# Substitutions in a minibinder against a bacterial GIY-YIG nuclease

A tryptophan on a target helix is the landmark of this site, with histidines and glycines nearby in the same stretch. The target is a bacterial GIY-YIG nuclease family protein, possibly just one domain of it, and the binder is a helical protein of 77 residues. All structures and binding effects here were computed, not observed.

Target sequence: MKITWKRCFTYKDACDYTGVIYLHEWDEKPFYWGKAHNSFFGGHQRKHNTNKMSGRYNSGYSHWIEGCLRHGASLYIGELDTEALNSINEVENYLMSTYASEMNKKKSIFKELNLLHEGEIPKSIIRYIN

Starting binder: SAYDEVVEVLFKAKKTMKKGQTEKALKDLEKEIKRLLKAEKDKEKRDEIIQIIEFGLEFLKNRFGVEELDNLKKLLN

The predicted pose of the binder on its target:
């Protein structure tokens, strides 16, 4: 499984990606882990979920993200290879349980993964990946 | 904008709490949240402002361990 990281400097840099993991980072520590599986993170994504309204979209969240970036947070998106994308929920759980964040609930049960990190690896995790 | 103002209120509170002035931050937050919610009459914008405040209060509570921030959530009704 492979994840290729890109640092984003604005909400616009990130909002059109799907099938990605994202990391909000603050003071070089994980702040919040998430994923944008079938929908744009922080955007209008109800049309990607024909069975229900997207529970992840709200305009308050996008304003909070923009505010965090303005106040010194960093945002990374991780593009997944096909194998990782097919297991995106397991990838997210592995990352948030391996690299504890300030805002996520820690999962007590997760699957260990052999995940190769490439690209602009987040500063908060790079020292653990060698 | 009203959204930017809400965010700035929350980050000013972060700065105040980082200085150890938690009681001052709680009083200022209460005052500013009441003012912001009273000023916004549009239901949809008001709901979005409430969402920002909920995220910000949870962030501050987790960052600084300030349980009294739960009392401020009562203002959001």
């Amino acid at each position: 499984m492979k994840i290729t990281w890109k640092r984003c400097f604005t909400y616009k840099d990130a909002c059109d990606y799907t099938g990605v993991i994202y990391l909000h980072e603050w003071d070089e520590k994980p702040f919040y882990w998430g994923k944008a599986h079938n929908s744009f993170f922080g955007g209008h994504q109800r049309k990607h979920n024909t069975n229900k309204m997207s529970g992840r979209y709200n305009s308050g969240y996008s304003h909070w993200i923009e505010g965090c970036l303005r106040h010194g947070a960093s945002l990374y998106i991780g593009e997944l290879d096909t194998e990782a994308l097919n297991s995106i929920n397991e990838v997210e759980n592995y990352l948030m349980s391996t690299y504890a964040s300030e805002m996520n609930k820690k999962k007590s049960i997760f699957k260990e993964l052999n995940l190769l990190h490439e690209g602009e690896i987040p500063k908060s995790i790079i020292r653990y990946i060698n | 904008s009203a959204y930017d103002e809400v965010v700035e209120v929350l980050f000013k509170a972060k700065k105040t709490m980082k200085k150890g002035q938690t009681e001052k931050a709680l009083k200022d937050l209460e005052k500013e949240i009441k003012r912001l919610l009273k000023a916004e009459k549009d239901k949809e914008k008001r709901d979005e402002i409430i969402q920002i405040i909920e995220f910000g209060l949870e962030f501050l509570k987790n960052r600084f361990g300030v349980e009294e921030l739960d009392n401020l959530k009562k203002l959001l009704n």

The binder's first and third helices met the target around that tryptophan, Trp64. Each design was made from the best sequence so far, called the parent sequence, and compared with it.

## Design 1: Leu10 to Trp

With Leu10 to Trp, the binder likely ranked below the parent sequence. This first-helix leucine only grazed the target's Trp64, whereas the new indole rested against it. The extra contact did not pay off, perhaps because such a bulky ring fitted awkwardly there. Leu10 stayed.

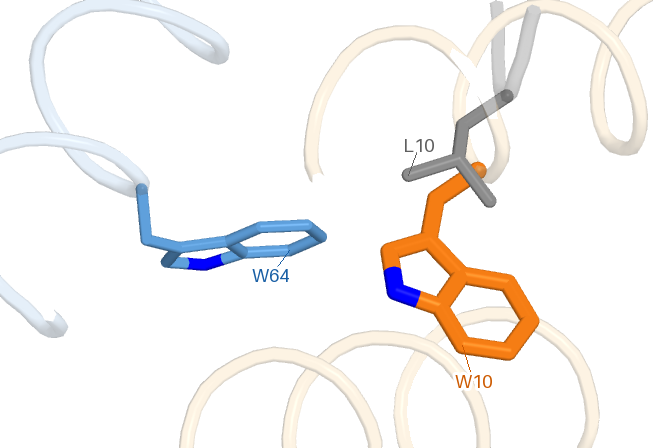
Binder Leu10 to Trp beside target Trp64, with the old side chain in gray, the new one in orange and target residues in blue. In every panel, a dashed line is a polar contact in that particular model; the text goes by what most predictions agree on, which may be fewer bonds.

## Design 2: Ile52 to Pro

Ile52 to Pro was predicted to weaken binding severely. In the third helix, isoleucine had covered the target's Gly60 and His63. Proline only brushed target Trp64, and binder Glu48 stopped nestling against target Ser59. Proline lacks the backbone NH that helical hydrogen bonding needs, so it probably disturbed the helix as well. It was discarded.

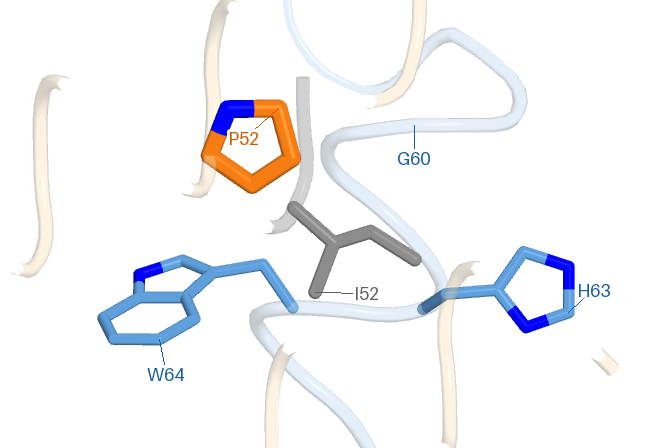
Binder Ile52 to Pro, with target Gly60, His63 and Trp64.

## Design 3: Tyr3 to Leu and Glu8 to Gln

Together, Tyr3 to Leu and Glu8 to Gln hurt predicted binding. Leucine still met the target's His63, now joined by binder Val7. Glutamine, however, kept neither the glutamate's salt bridge to target Arg70 nor its hydrogen bond to target His71. Those losses are a plausible cause, although neither substitution was tested alone. Both were dropped.

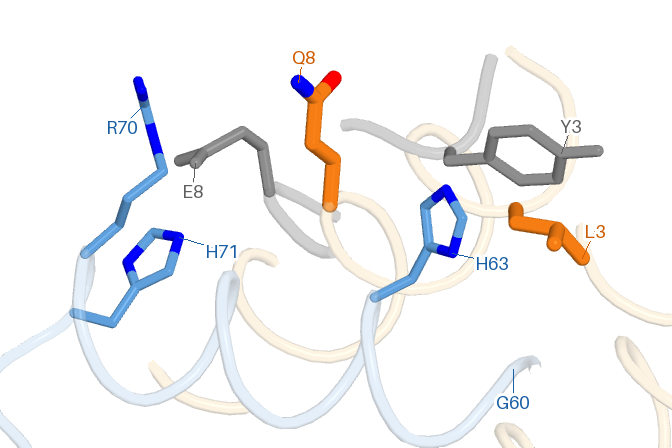
Binder Tyr3 to Leu and Glu8 to Gln, with target Gly60, His63, Arg70 and His71.

## Design 4: Asn62 to Gln

With Asn62 to Gln, the binder likely ranked alongside the parent sequence. This third-helix asparagine only skimmed the target's Glu102 and Met103. The longer glutamine settled against Met103, but touching that loop more closely brought no evident benefit, and the parent sequence stood.

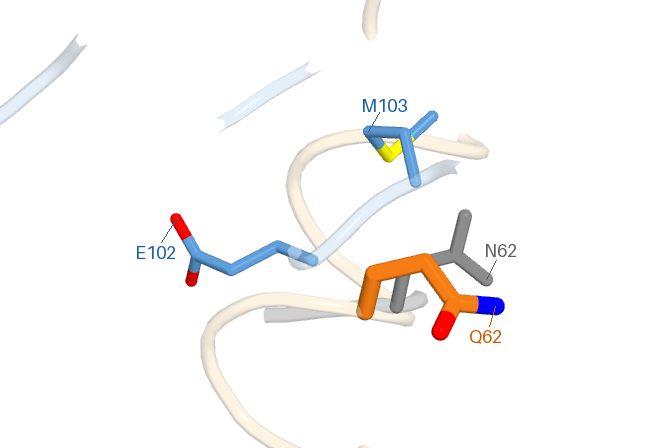
Binder Asn62 to Gln, with target Glu102 and Met103.

## Design 5: Glu48 to Met

Glu48 to Met left predicted binding essentially unchanged. Methionine gave up the hydrogen bond to the target's Ser59 and lay across target Asn58, Ser59 and His63. Farther along the third helix, binder Glu58 lost contact with target Met103. Broader packing may have offset the lost bond, or the bond may have mattered little. Glu48 was retained.

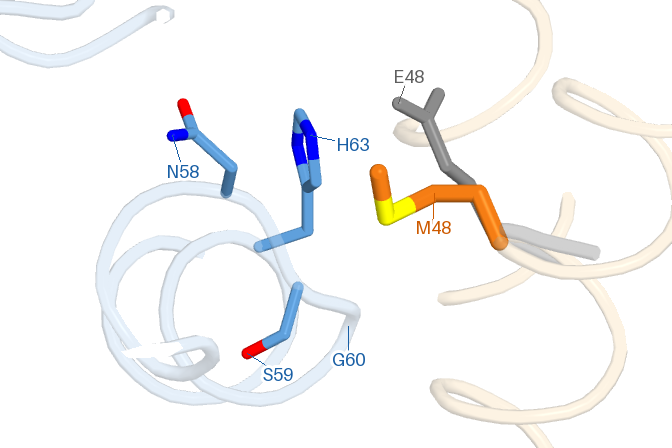
Binder Glu48 to Met, with target Asn58, Ser59, Gly60 and His63.

## Design 6: Tyr3 to Ser and Gln51 to Glu

The combination of Tyr3 to Ser and Gln51 to Glu was neutral for predicted binding. Serine still reached the target's His63, which also picked up contact from binder Val7 and a hydrogen bond and packing from binder Glu48. In the third helix, Glu51 preserved the hydrogen bond to the backbone of target Gly60 and lay closer against that residue. The tyrosine ring seemed dispensable in this setting, but neither substitution was kept.

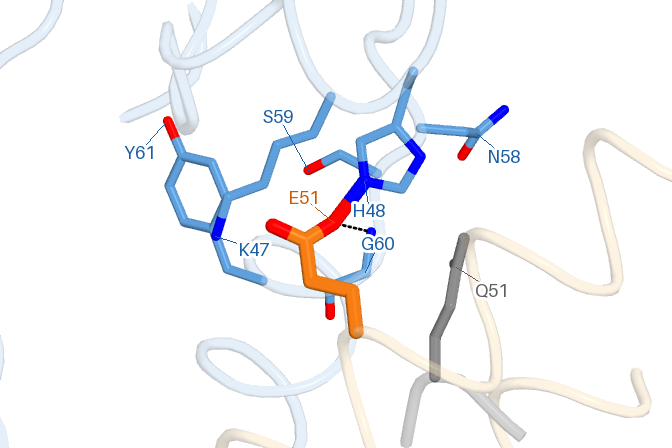
Binder Gln51 to Glu, with target residues including Asn58, Ser59, Gly60 and Tyr61.

## Design 7: Tyr3 to Gln and Leu10 to Tyr

With Tyr3 to Gln and Leu10 to Tyr, the binder likely fell below the parent sequence. Glutamine stayed against the target's His63, and binder Asp4 gained a hydrogen bond to it. Tyr10 pressed onto target Trp64, while binder Phe11 lost its contact there. As in design 1, a large ring at position 10 may have been intrusive, though Gln3 could share the blame. Both were set aside.

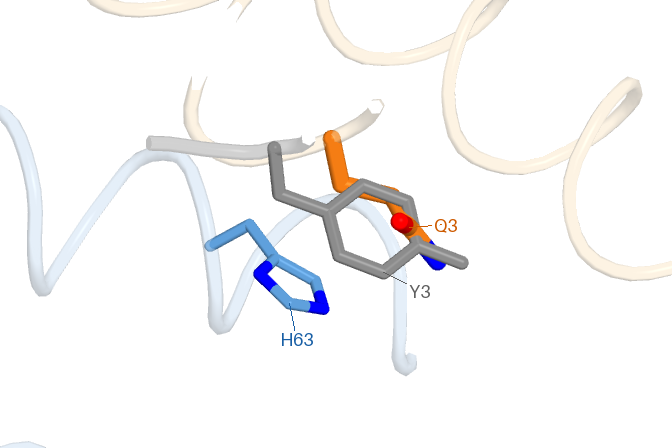
Binder Tyr3 to Gln beside target His63.

## Design 8: Glu58 to Asp

Glu58 to Asp was predicted to leave binding about where it was. The shorter acid hardly reached the target's Met103, against which glutamate had rested, and binder Lys14 slipped off target Trp26. Neither contact appeared essential, and the parent sequence continued unchanged.

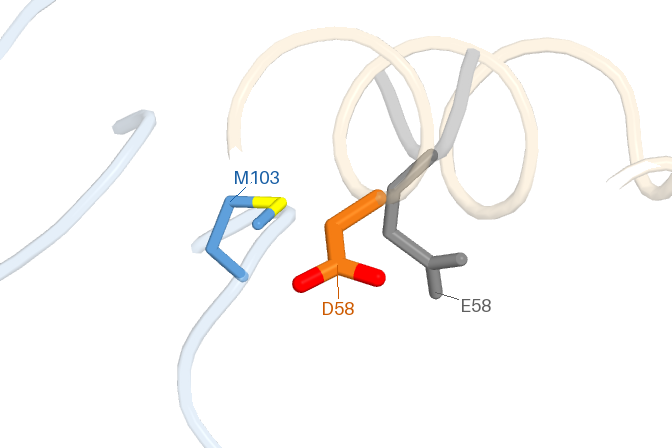
Binder Glu58 to Asp beside target Met103.

## Design 9: Phe59 to Glu and Arg63 to Asp

Pairing Phe59 to Glu with Arg63 to Asp badly hurt predicted binding, and the variant could not be placed reliably on the target. In the parent's third helix, Phe59 sat among the target's Phe31, Trp64 and Met103, while Arg63 formed salt bridges with target Asp27 and Glu102. The pair would put one carboxylate into a hydrophobic patch and another beside two acids. Either could have been enough, and both were rejected.

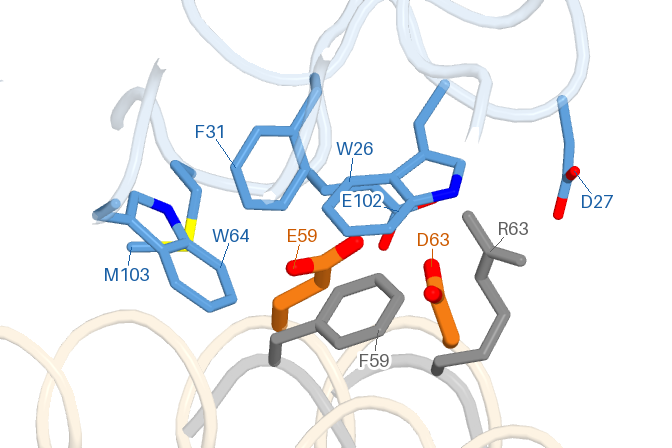
Binder Phe59 to Glu and Arg63 to Asp, with target Trp26, Asp27, Phe31, Trp64, Glu102 and Met103.

## Design 10: Phe11 to Leu

With Phe11 to Leu, the binder likely ranked level with the parent sequence. Leucine kept the first helix against the target's Trp26, Trp64 and His71, but let go of target Gly67 and Cys68. Binder Lys14 gained a salt bridge to target Asp27 and binder Ile52 reached Trp64, while binder Glu8 lost its bridge to target Arg70. An aliphatic side chain apparently sufficed here, although Phe11 stayed.

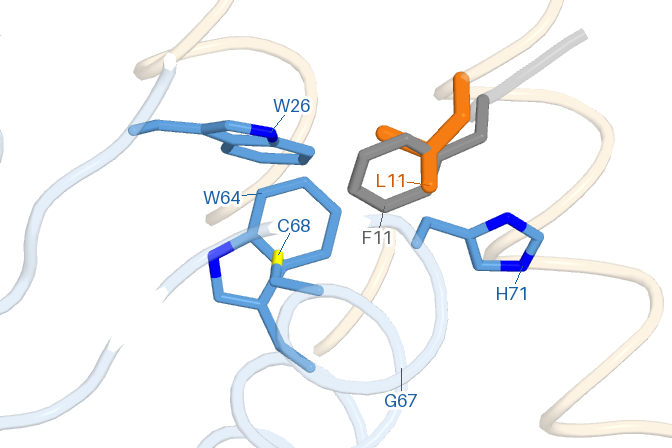
Binder Phe11 to Leu, with target Trp26, Trp64, Gly67, Cys68 and His71.

## Design 11: Leu10 to Arg

Leu10 to Arg was predicted to weaken binding sharply, with no trustworthy arrangement of the complex emerging. Since leucine had made only glancing contact with the target's Trp64, lost contact alone hardly explains this. Leucine may have helped hold the binder's helices together, in a spot ill suited to a charge. Arginine was discarded.

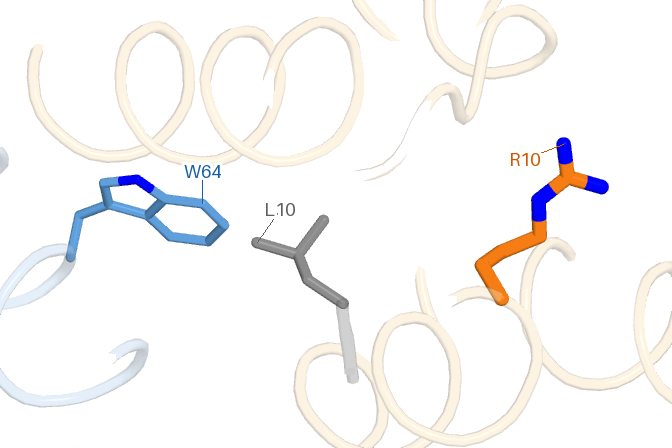
Binder Leu10 to Arg beside target Trp64, with the variant overlaid on the parent's pose.

## Design 12: Tyr3 to Gln and Leu10 to Asp

Combining Tyr3 to Gln with Leu10 to Asp hurt predicted binding greatly. The variant had no dependable placement, so the fate of the contacts with the target's His63 and Trp64 was unclear. Design 7 also carried Gln3 and suffered less, which points to aspartate. With either charge faring poorly, position 10 seemed to need a moderately sized hydrophobe. Neither substitution went forward.

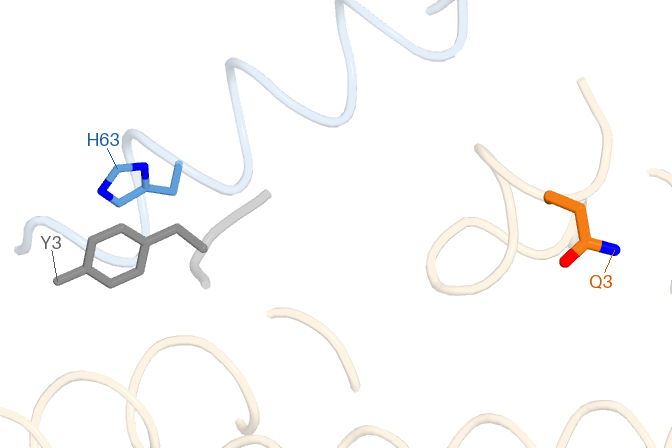
Binder Tyr3 to Gln beside target His63, with the variant overlaid on the parent's pose.

## Design 13: Gly56 to Ile

With Gly56 to Ile, the binder likely ranked lower than the parent sequence. This third-helix glycine lay just within reach of the target's Trp64. Isoleucine made firm contact with the indole, but binder Phe59 lost its own. The glycine may have left room that the neighboring rings needed, and it was retained.

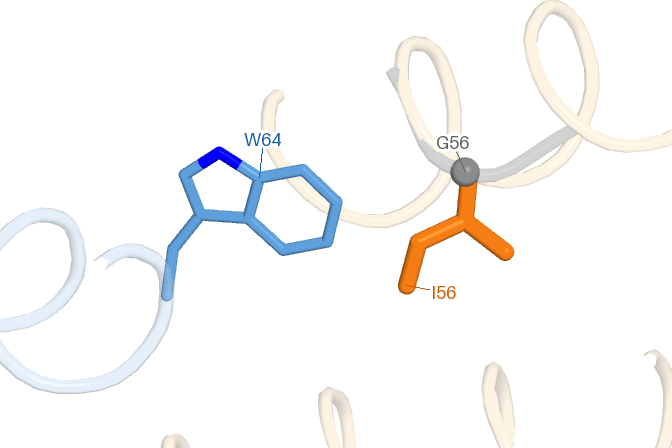
Binder Gly56 to Ile beside target Trp64, with the parent binder overlaid on the new pose.

## Design 14: Ile52 to Val and Glu58 to Leu

Ile52 to Val and Glu58 to Leu together left predicted binding much the same. Valine still covered the target's Gly60 but fell short of target His63, and leucine took over the glutamate's contact with target Met103. Unlike proline, a modest trim at position 52 seemed tolerable, at least in this pair. Neither was adopted.

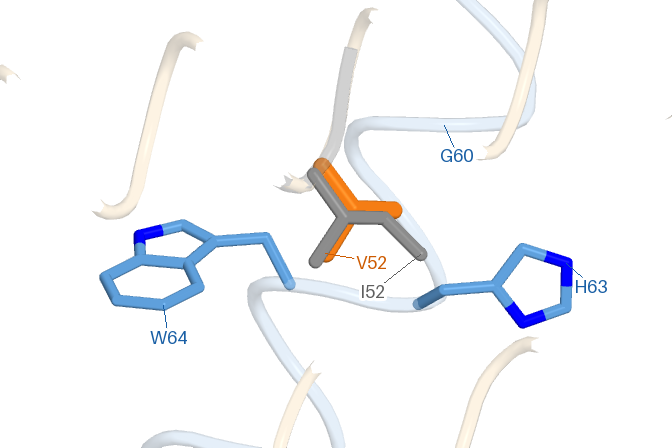
Binder Ile52 to Val, with target Gly60, His63 and Trp64.

## Design 15: Asn62 to Gly

The Asn62 to Gly change helped predicted binding. Glycine retained only a faint contact with the target's Glu102, and neither it nor binder Glu58 now rested on target Met103. The contacts do not explain the gain. Glutamine had been neutral here, so removing the side chain altogether may have eased the approach to this loop. This design became the parent sequence.

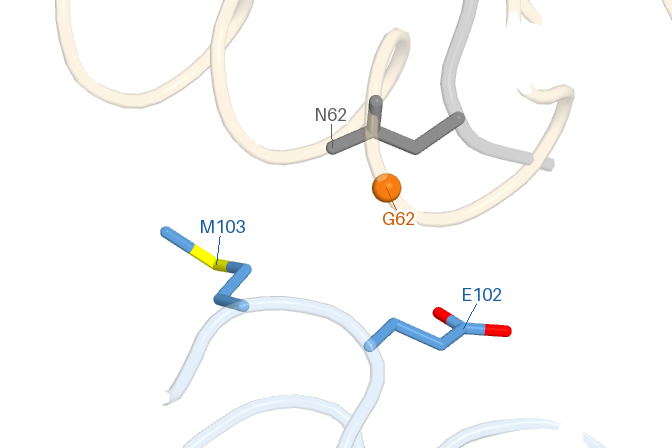
Binder Asn62 to Gly, with target Glu102 and Met103.

## Design 16: Glu44 to Asp and Glu48 to Ala

With Glu44 to Asp and Glu48 to Ala, the binder likely ranked alongside its new parent. Position 44, in the third helix, made no lasting target contact with either acid. Alanine still touched the target's Ser59 without the hydrogen bond. As in design 5, that bond looked expendable. Both glutamates stayed.

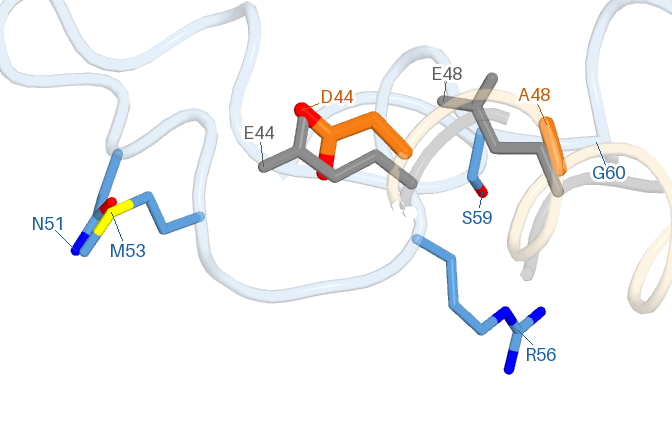
Binder Glu44 to Asp and Glu48 to Ala, with target residues including Arg56, Ser59 and Gly60.

## Design 17: Leu76 to Phe

Leu76 to Phe made no real difference to predicted binding. Neither side chain at this fourth-helix position engaged the target consistently, so exchanging hydrophobes had little to act on. Leucine was kept.

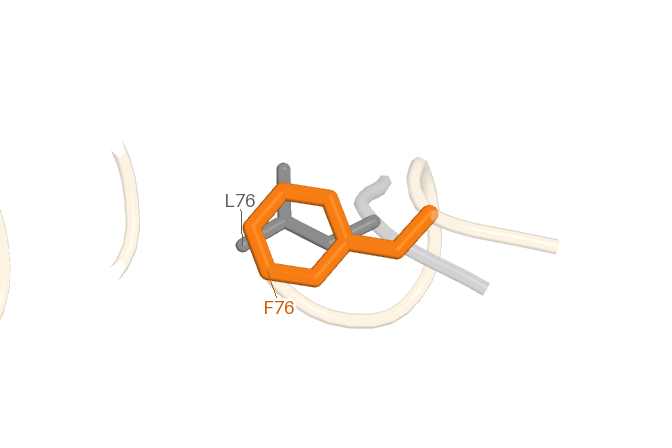
Binder Leu76 to Phe, with no target residue near enough to be drawn.

## Design 18: Val7 to Ile and Phe11 to Met

Together, Val7 to Ile and Phe11 to Met helped predicted binding. Isoleucine kept valine's contact with the target's Gly67 and extended to target Trp64. Methionine held on to target Trp26, Trp64 and His71 while releasing Gly67 and Cys68. Binder Arg63 gained a hydrogen bond to the backbone of target Trp26, and binder Glu8 lost its salt bridge to target Arg70.

A flexible methionine and a slightly larger neighbor may have fitted around the indole more comfortably, but neither can be credited alone. Both were carried forward.

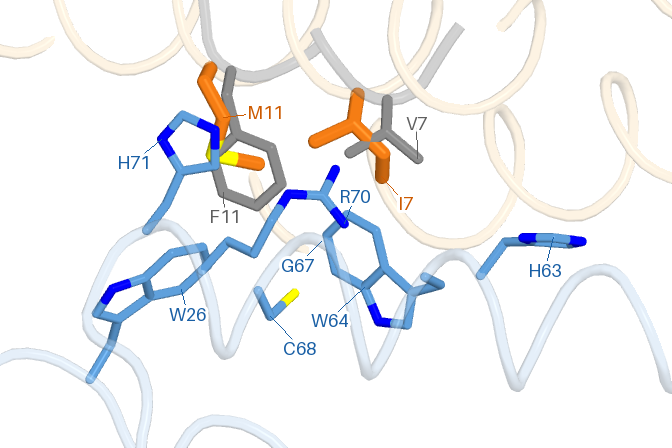
Binder Val7 to Ile and Phe11 to Met, with target residues including Trp26, Trp64, Gly67 and His71.

## The resulting binder

Design 18 was the best overall, carrying Val7 to Ile, Phe11 to Met and Asn62 to Gly. It was predicted to bind far better than the starting sequence, with a confidently modelled interface.

Final binder: SAYDEVIEVLMKAKKTMKKGQTEKALKDLEKEIKRLLKAEKDKEKRDEIIQIIEFGLEFLKGRFGVEELDNLKKLLN

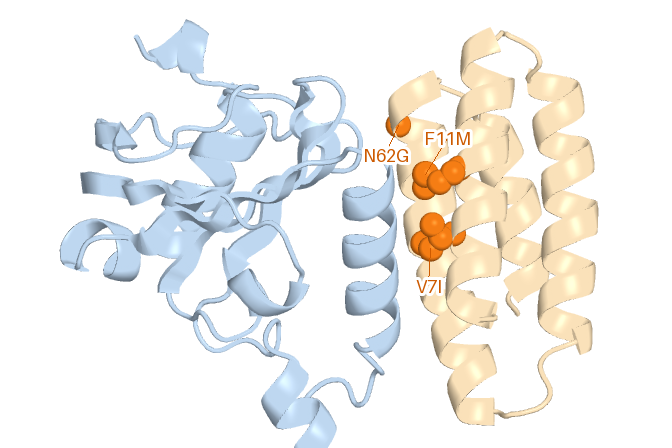
The final complex, with the target in pale blue, the binder in pale orange and the side chains that differ from the start as orange spheres.

## What this target wants

The predictions favored a hydrophobic collar around the target's Trp64, made of binder Ile7, Met11, Phe55 and Phe59. Position 11 did not need to be aromatic. Phe55, never varied, also met target Tyr61, while Phe59 reached target Trp26, Phe31 and Met103. An aliphatic residue at binder position 52 covered target Gly60.

Polar contacts bordered this core. Binder Arg63 complemented target Asp27 and Glu102, binder Asp4 paired with target Arg70, and binder Glu8 and Gln51 hydrogen-bonded to target His71 and the backbone around Gly60, respectively. Their individual worth was not isolated. Binder positions 48 and 58 were forgiving.

The predictions also favored leucine at binder position 10 and glycine at 56 and 62. They argued against large rings or charges at 10, proline at 52, bulk at 56, and acids at 59 and 63 together. Added contact with target Trp64 was no guarantee of better predicted binding, especially when it came at a neighbor's expense.